A tyrosine on a loop, just ahead of a helix rich in acidic side chains, is the most distinctive residue of this site. The target is the transcription elongation factor GreAB from Bacteroidota, and the binder is a 92-residue minibinder.

Target sequence: MIDIKKLDEDLTALVKAKIALSKLTYADNDYDKIEEELHDLEDDFQENYGEYLEEALADVHDEFCPDNDVLLPIAYLADEYVVTEDTIDVAPGHGVLVEADDFASSKVTLALAPKPTRIVLQAGNDHKEVVWKAS

Starting binder: QEEREKERKEKIEFLKELAKKALKLKEEGDEKKYNIIKRLFRGLKPEEFEKIDFEKFYNYSPSNKFKVLFEAKERGEVEEVLDKMVEKYENR

Structure prediction before any mutation:
Amino acid sequence: MIDIKKLDEDLTALVKAKIALSKLTYADNDYDKIEEELHDLEDDFQENYGEYLEEALADVHDEFCPDNDVLLPIAYLADEYVVTEDTIDVAPGHGVLVEADDFASSKVTLALAPKPTRIVLQAGNDHKEVVWKAS
Amino acid sequence: QEEREKERKEKIEFLKELAKKALKLKEEGDEKKYNIIKRLFRGLKPEEFEKIDFEKFYNYSPSNKFKVLFEAKERGEVEEVLDKMVEKYENR
């Protein structure tokens, strides 16, 4: 049984660590240490929640992009997020690229986001949809 | 630009080489080297390492470890650099 509140807290911490690393360059003395800490967090996240989230991702792929391989959940952490006081949202156009028949002429991405833990589909410049929410 | 695209293709090819190496290391029981290389493949399952079209699924942003290994490849020193990475791992 998955603790949804704990999952959301852990995903939030993971996204914040990824954002923190993105503000550094390879010239920073601490880059390697922070990258290793991020990878440790990713490993722990996969161990604790990987099976649960893989099933969710498989369902989303079956509905929207059945010809694309389902990746491990940490692959769906976007490279960039928009953070406000109460929300964390996926930056436009970021996430795993997929081919979705419903949006065949558009660039389509899937990404995982916290607050709440959810899978976000983005198509082109105008479409953003929560296609799965942890419950 | 063509230079950026050429470098991206070279990095993707080297990533594929590392994927093959990881599978071989796992078969040989070298778990420490395997784990070091596995972390370069964020989000891929080991059984899928050679099947995934890396160009399609990665917005490639090299980690520092990958950059160090890529530079070592140009010098023919990949194994030496991996050995040093294992020593760091053993001392943590």

All structures here are models, and every effect on binding is a computational judgment of the modelled interface, with nothing measured.

At the start, binder P62, N64 and K67 gather around that tyrosine, the target's Y26. Binder R39 and K65 pair with the acidic helix, while G43 and K45 meet target L72. Mutations always refer to the binder. Each mutant is built on the current lead and compared with it, beginning with the starting design.

## Mutant 1

R39→N, K56→Y and N59→R give a predicted loss. In the lead, R39 forms salt bridges with target E36, D40 and D43, K56 pairs with target E99, and N59 has no stable partner. Removing two positive charges that face acids may be the cost, but the mutant cannot be placed reliably, so its contacts are unknown.

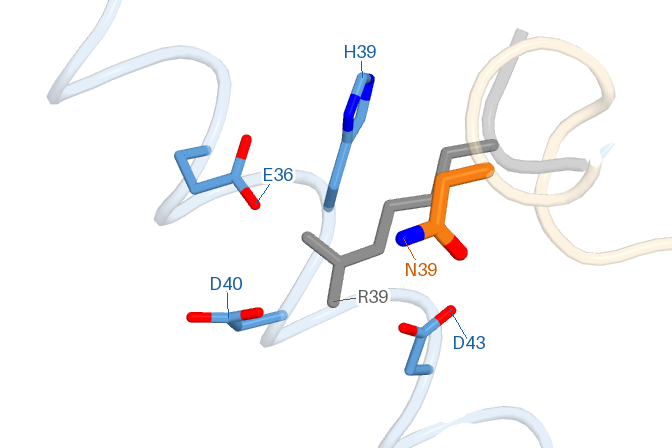
R39→N overlaid on the lead's pose near target E36, H39, D40 and D43, with the old side chain gray, the new one orange and target residues blue. The close-ups each come from a single predicted structure, whose polar contacts are dashed; the discussion ignores those that don't recur across predictions.

## Mutant 2

G43→Q, E48→A and K56→E are predicted to be deleterious. The lead's G43 makes a backbone-to-backbone hydrogen bond with target L72, and E48 only grazes target V70. Glycine permits backbone shapes that glutamine resists, and E56 could repel target E99. The docking is too uncertain to confirm either idea.

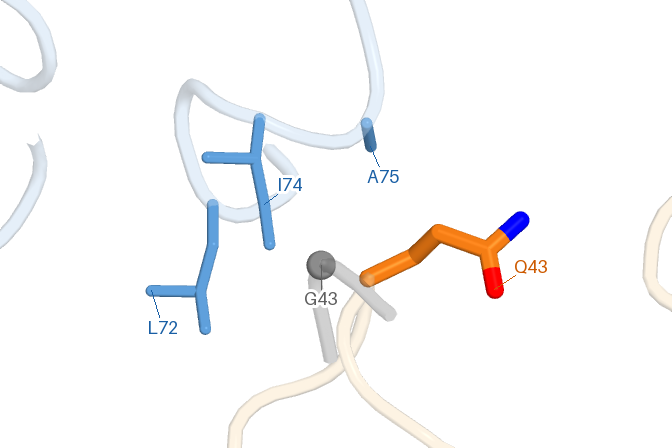
G43→Q beside target L72, I74 and A75.

## Mutant 3

F57→S, S63→Y and K65→F bring a predicted loss. F57 and S63 make only glancing contacts in the lead, whereas K65 has a salt bridge to target E36 that phenylalanine cannot form. No dependable pose emerges to show which mutation matters.

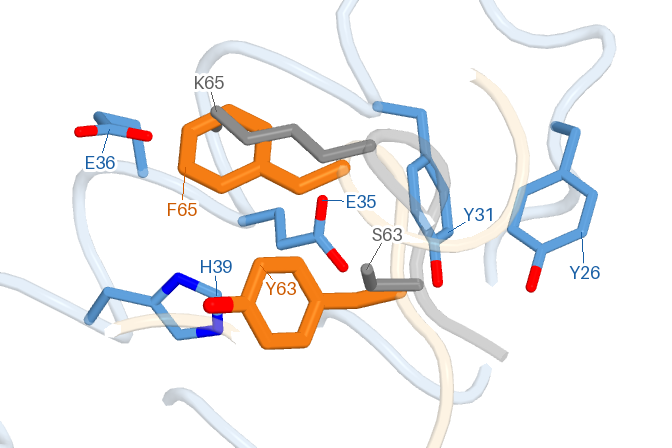
S63→Y and K65→F overlaid on the lead's pose near target Y26, Y31, E35, E36 and H39.

## Mutant 4

With R39→I, N59→E and P62→T, the result is a predicted loss. Isoleucine cannot keep R39's salt bridges, and threonine may loosen the loop where P62's backbone hydrogen-bonds to target Y26. Both are inferences, as the binder's position is unresolved.

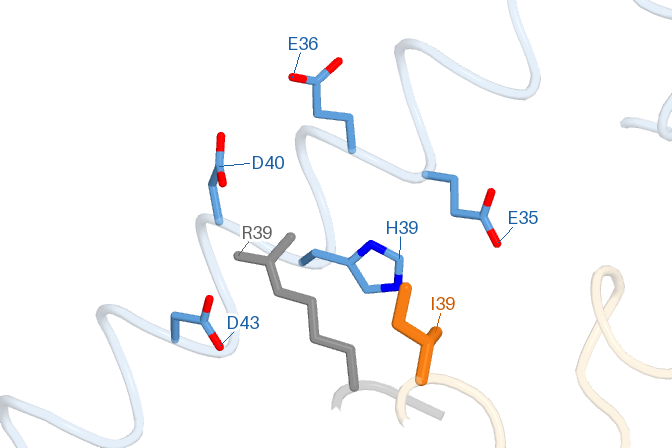
R39→I near target E35, E36, H39, D40 and D43.

## Mutant 5

R39→Q with K45→F is predicted to be deleterious. The lead's K45 rests against target L72 and pairs with target E54, so this mutant removes positive charges from two acidic patches at once. That could explain why it finds no convincing placement.

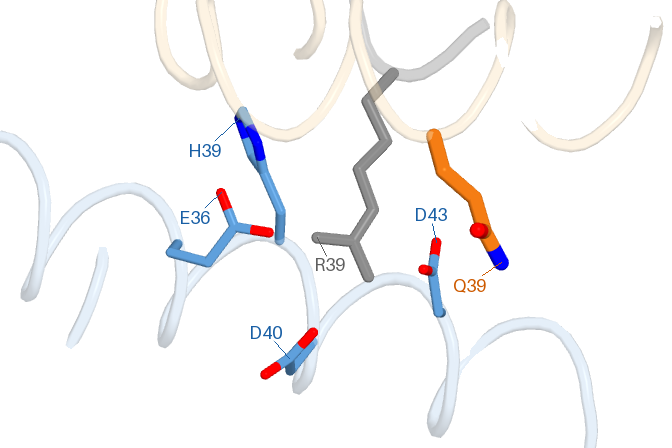
R39→Q overlaid on the lead's pose near target E36, H39, D40 and D43.

## Mutant 6

F57→Y and S63→M produce a predicted loss. In the lead, F57 just brushes target L71, and S63 skims target Y26 and E35. Such light contacts do not explain the result, and the mutant's own pose is unreliable.

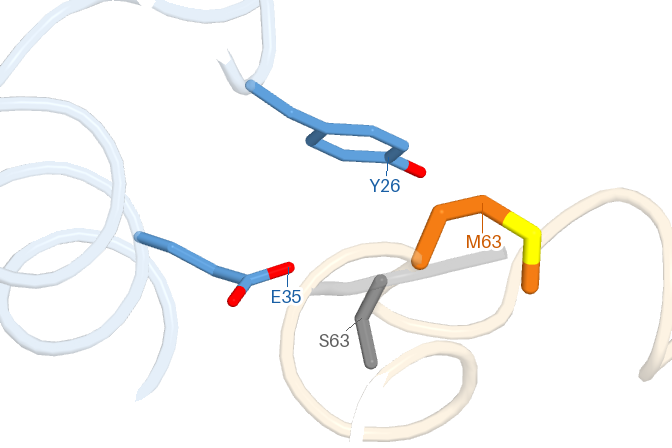
S63→M overlaid on the lead's pose near target Y26 and E35.

## Mutant 7

The combination R42→V, K45→A and E48→R is predicted to be deleterious. Valine removes a possible repulsion between R42 and target K18, but alanine gives up K45's charge and the long stem that lies on target L72. The trade may be unfavorable, though no trustworthy pose supports that reading.

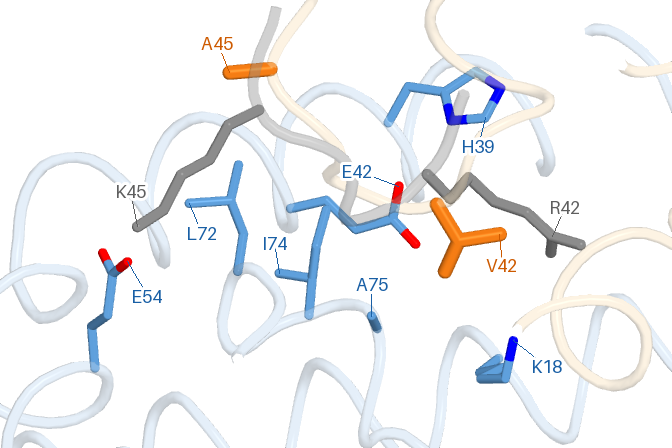
R42→V and K45→A among target K18, H39, E42, E54, L72, I74 and A75.

## Mutant 8

R42→Y, L44→F and K65→R amount to a predicted loss. Two aromatic rings enter the binder loop near target K18, L71 and L72, while position 65 keeps the charge that suits target E36. With the docking unsettled, the cause remains unclear.

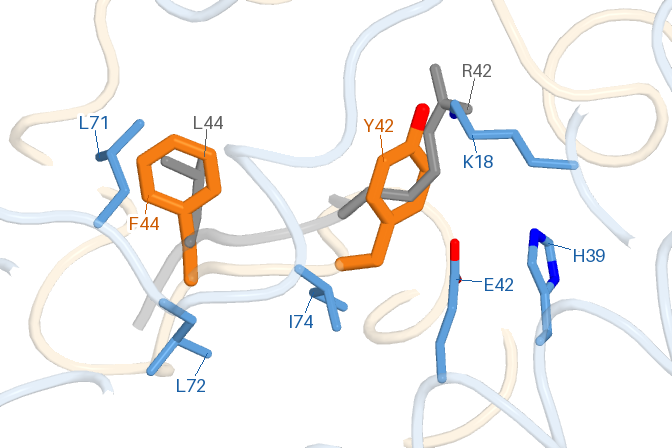
R42→Y and L44→F overlaid on the lead's pose near target K18, H39, E42, L71, L72 and I74.

## Mutant 9

R42→K plus K65→M is predicted to be deleterious. Position 42 stays positive near target K18, and methionine keeps roughly lysine's length without its charge. Losing the salt bridge to target E36 is a plausible cause, but the complex is too uncertain to tell.

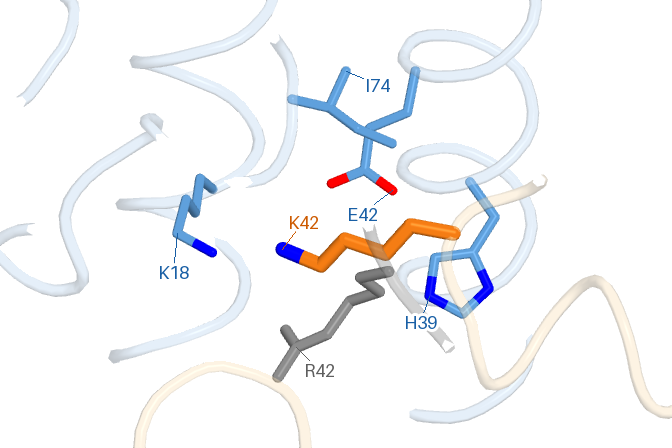
R42→K overlaid on the lead's pose near target K18, H39, E42 and I74.

## Mutant 10

Y58→Q, N64→A and K88→R give a large predicted gain, and all three enter the current lead. The binder shifts on the target. N64 had touched target Y26 and Y31 and hydrogen-bonded to D32 and E35, whereas the smaller A64 sits against T25 and Y31.

Two positions without stable partners now engage. Q58 contacts target L97, and R88 lies against target Y26, hydrogen-bonds to the backbone of Y26 and D28, and forms a salt bridge with D32. Arginine's flat, charged tip suits this mix of ring, carbonyls and acid. Binder K65 trades target E36 for Y26 and Y31, and R39 lets go of target D40 and D43. Alanine may make room for the rearrangement, but the credit belongs to the set.

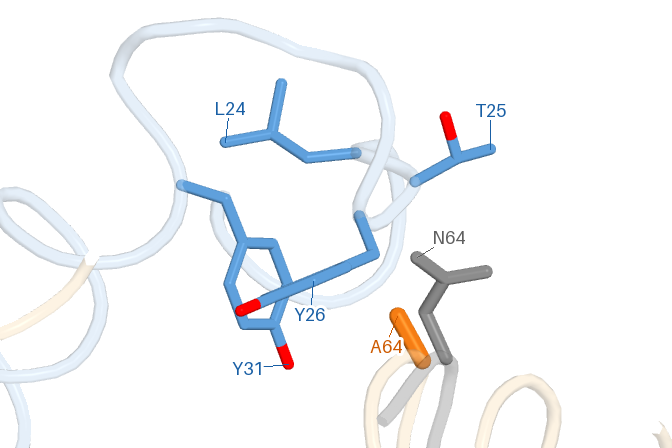
N64→A near target L24, T25, Y26 and Y31, with the old binder overlaid on the new pose.

## Mutant 11

K56→E, A64→V and Y89→V are predicted to be neutral, so the lead stays. V64 nestles against target Y26 and Y31, suggesting room for a slightly larger nonpolar group. E56 loses touch with target E99. V89 still reaches target E36, but lacks the tyrosine's hydrogen bond to it and its contact with D32. A regained salt bridge from binder R39 to target D43 may offset these losses.

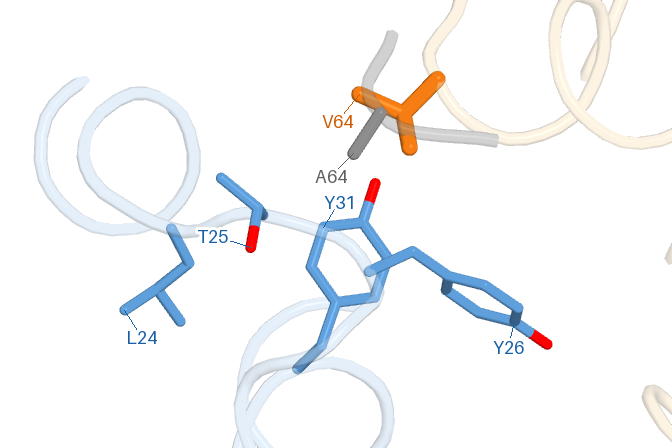
A64→V beside target L24, T25, Y26 and Y31.

## Mutant 12

I52→F and P62→S yield a predicted gain, and both are carried forward. I52 only grazed target L71, while the larger F52 settles against it, plausibly burying more nonpolar surface. S62 lightly meets target D79, where proline had no steady partner. Binder F57 also gains target V96 and N59 gains target D79, so the benefit may be spread across the loop.

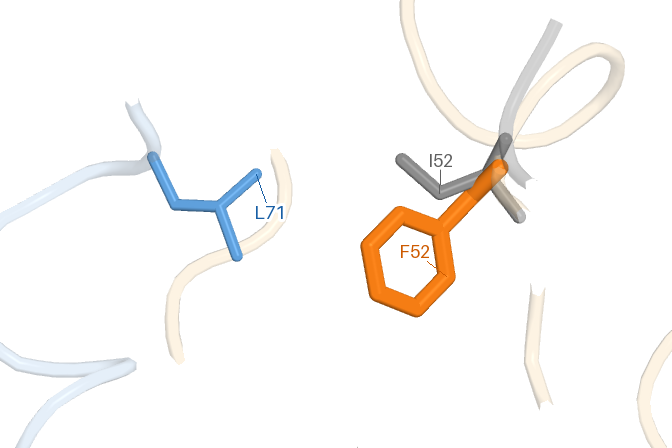
I52→F beside target L71.

## Mutant 13

A64→R with R88→T causes a large predicted loss. R64 still contacts target Y26 and Y31 and now pairs with D32, but the short T88 loses all of the arginine's hold on Y26 and D32. The binder shifts, and K65 leaves both target tyrosines. Although R39 and K65 recover their original salt bridges, these apparently cannot replace the close fit around target Y26.

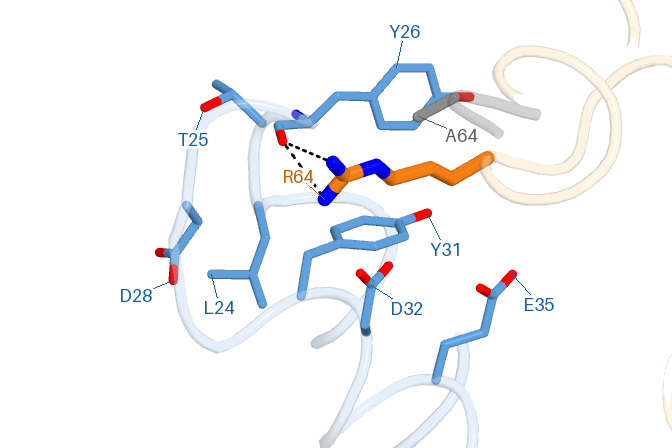
A64→R near target L24, T25, Y26, D28, Y31, D32 and E35.

## Mutant 14

R42→P, A64→E and F66→Y are predicted to be strongly deleterious. P42 touches target H39 but gives up the salt bridge to target E42, and position 66 stays out of contact. E64 keeps alanine's neighbors, target T25, Y26 and Y31, while bringing a negative charge toward an acidic region, which may be unfavorable. The pose moves, and binder G43 and K45 both lose target L72.

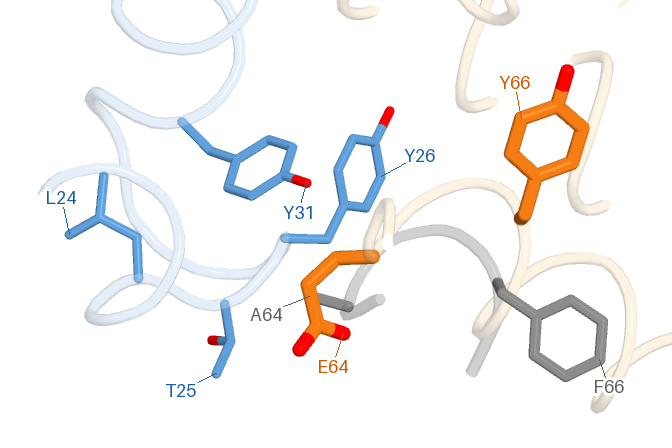
A64→E and F66→Y, shown with target L24, T25, Y26 and Y31.

## Mutant 15

I36→V and R42→P are predicted to be neutral, and neither is kept. Position 36 has no steady target contact either way. Proline sheds both the attraction to target E42 and the possible repulsion from K18, which may cancel, and only skims E42, I74 and A75. Its tolerance here suggests that proline alone does not account for mutant 14.

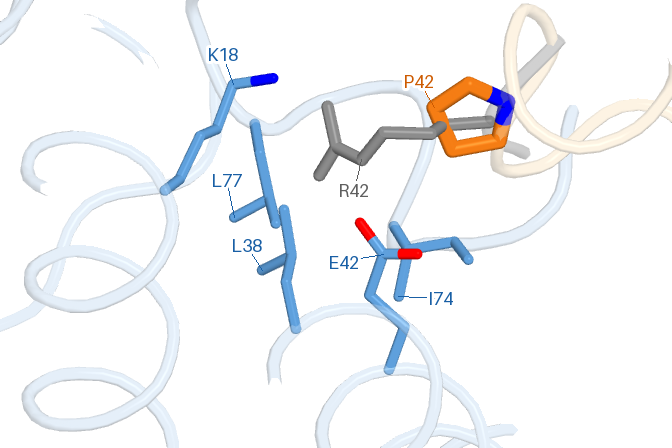
R42→P near target K18, L38, E42, I74 and L77.

## Mutant 16

R39→M, L44→F and F57→Y are predicted to be beneficial, and this becomes the current lead. M39 drops the salt bridge to target E36 but stays against H39, so a charge here appears dispensable in this pose. F44 rests on target L71, which leucine only brushed. Y57 gives up target A75, G95 and V96 for a light touch on L71. Elsewhere, binder K45 gains a salt bridge to target E54, and F52 reaches target D69.

L44→F and F57→Y each appeared earlier in a predicted loss, so their effects may depend on the pose and accompanying mutations.

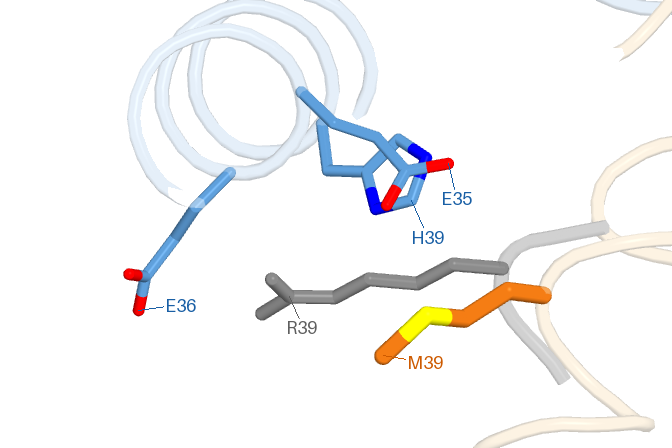
R39→M near target E35, E36 and H39.

## Mutant 17

K56→A, S63→R and K65→F result in a large predicted loss, leaving the lead unchanged. F65 keeps contact with target Y26 but cannot form lysine's salt bridges to D32 and E35. In the shifted pose, R63 sits near the like-charged target K18, and either electrostatic change could hurt. A56 gains a backbone hydrogen bond with target L97, while binder N59 loses its own bond to L97 and its contact with V96.

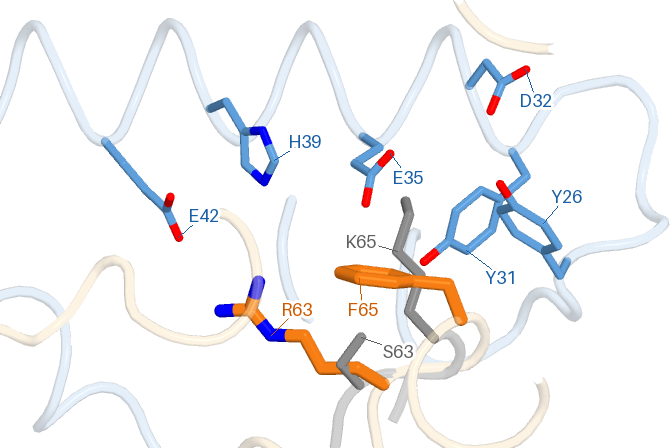
K65→F and S63→R, shown with target Y26, Y31, D32, E35, H39 and E42.

## The design and its target

The best design overall is mutant 16, a large predicted gain over the start with a confidently modelled interface. It carries R39→M, L44→F, I52→F, F57→Y, Y58→Q, P62→S, N64→A and K88→R.

Final binder: QEEREKERKEKIEFLKELAKKALKLKEEGDEKKYNIIKMLFRGFKPEEFEKFDFEKYQNYSSSAKFKVLFEAKERGEVEEVLDKMVERYENR

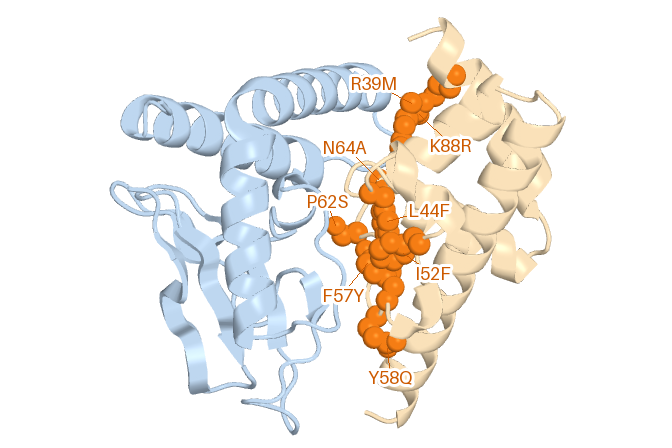
The final complex, with the target pale blue, the binder pale orange and side chains that differ from the start as orange spheres.

The predictions favor a binder that encloses target Y26, here with A64, K65, V68, M85 and R88. Position 64 suits a small nonpolar side chain, alanine or valine. R88 and K65 offer long stems for the ring and positive tips for target D32 and E35, while binder R92 pairs with target E36.

Along the neighboring loops, the models favor keeping G43's backbone bond to target L72 and K45's salt bridge to target E54. Phenylalanines at binder 44 and 52 suit the stretch around target L71 and D69, and Q58 and N59 meet the strand at target L97. Binder 39 can be uncharged if it still lies against target H39, and 42 appears fairly tolerant.

The predictions argue against a charged residue at 64, a short one at 88, replacing K65 or K45, and enlarging S63. Each was tried only alongside other mutations, so these cautions are provisional. On this acidic surface, the models favor salt bridges that accompany a close fit around target Y26 over salt bridges gained at its expense.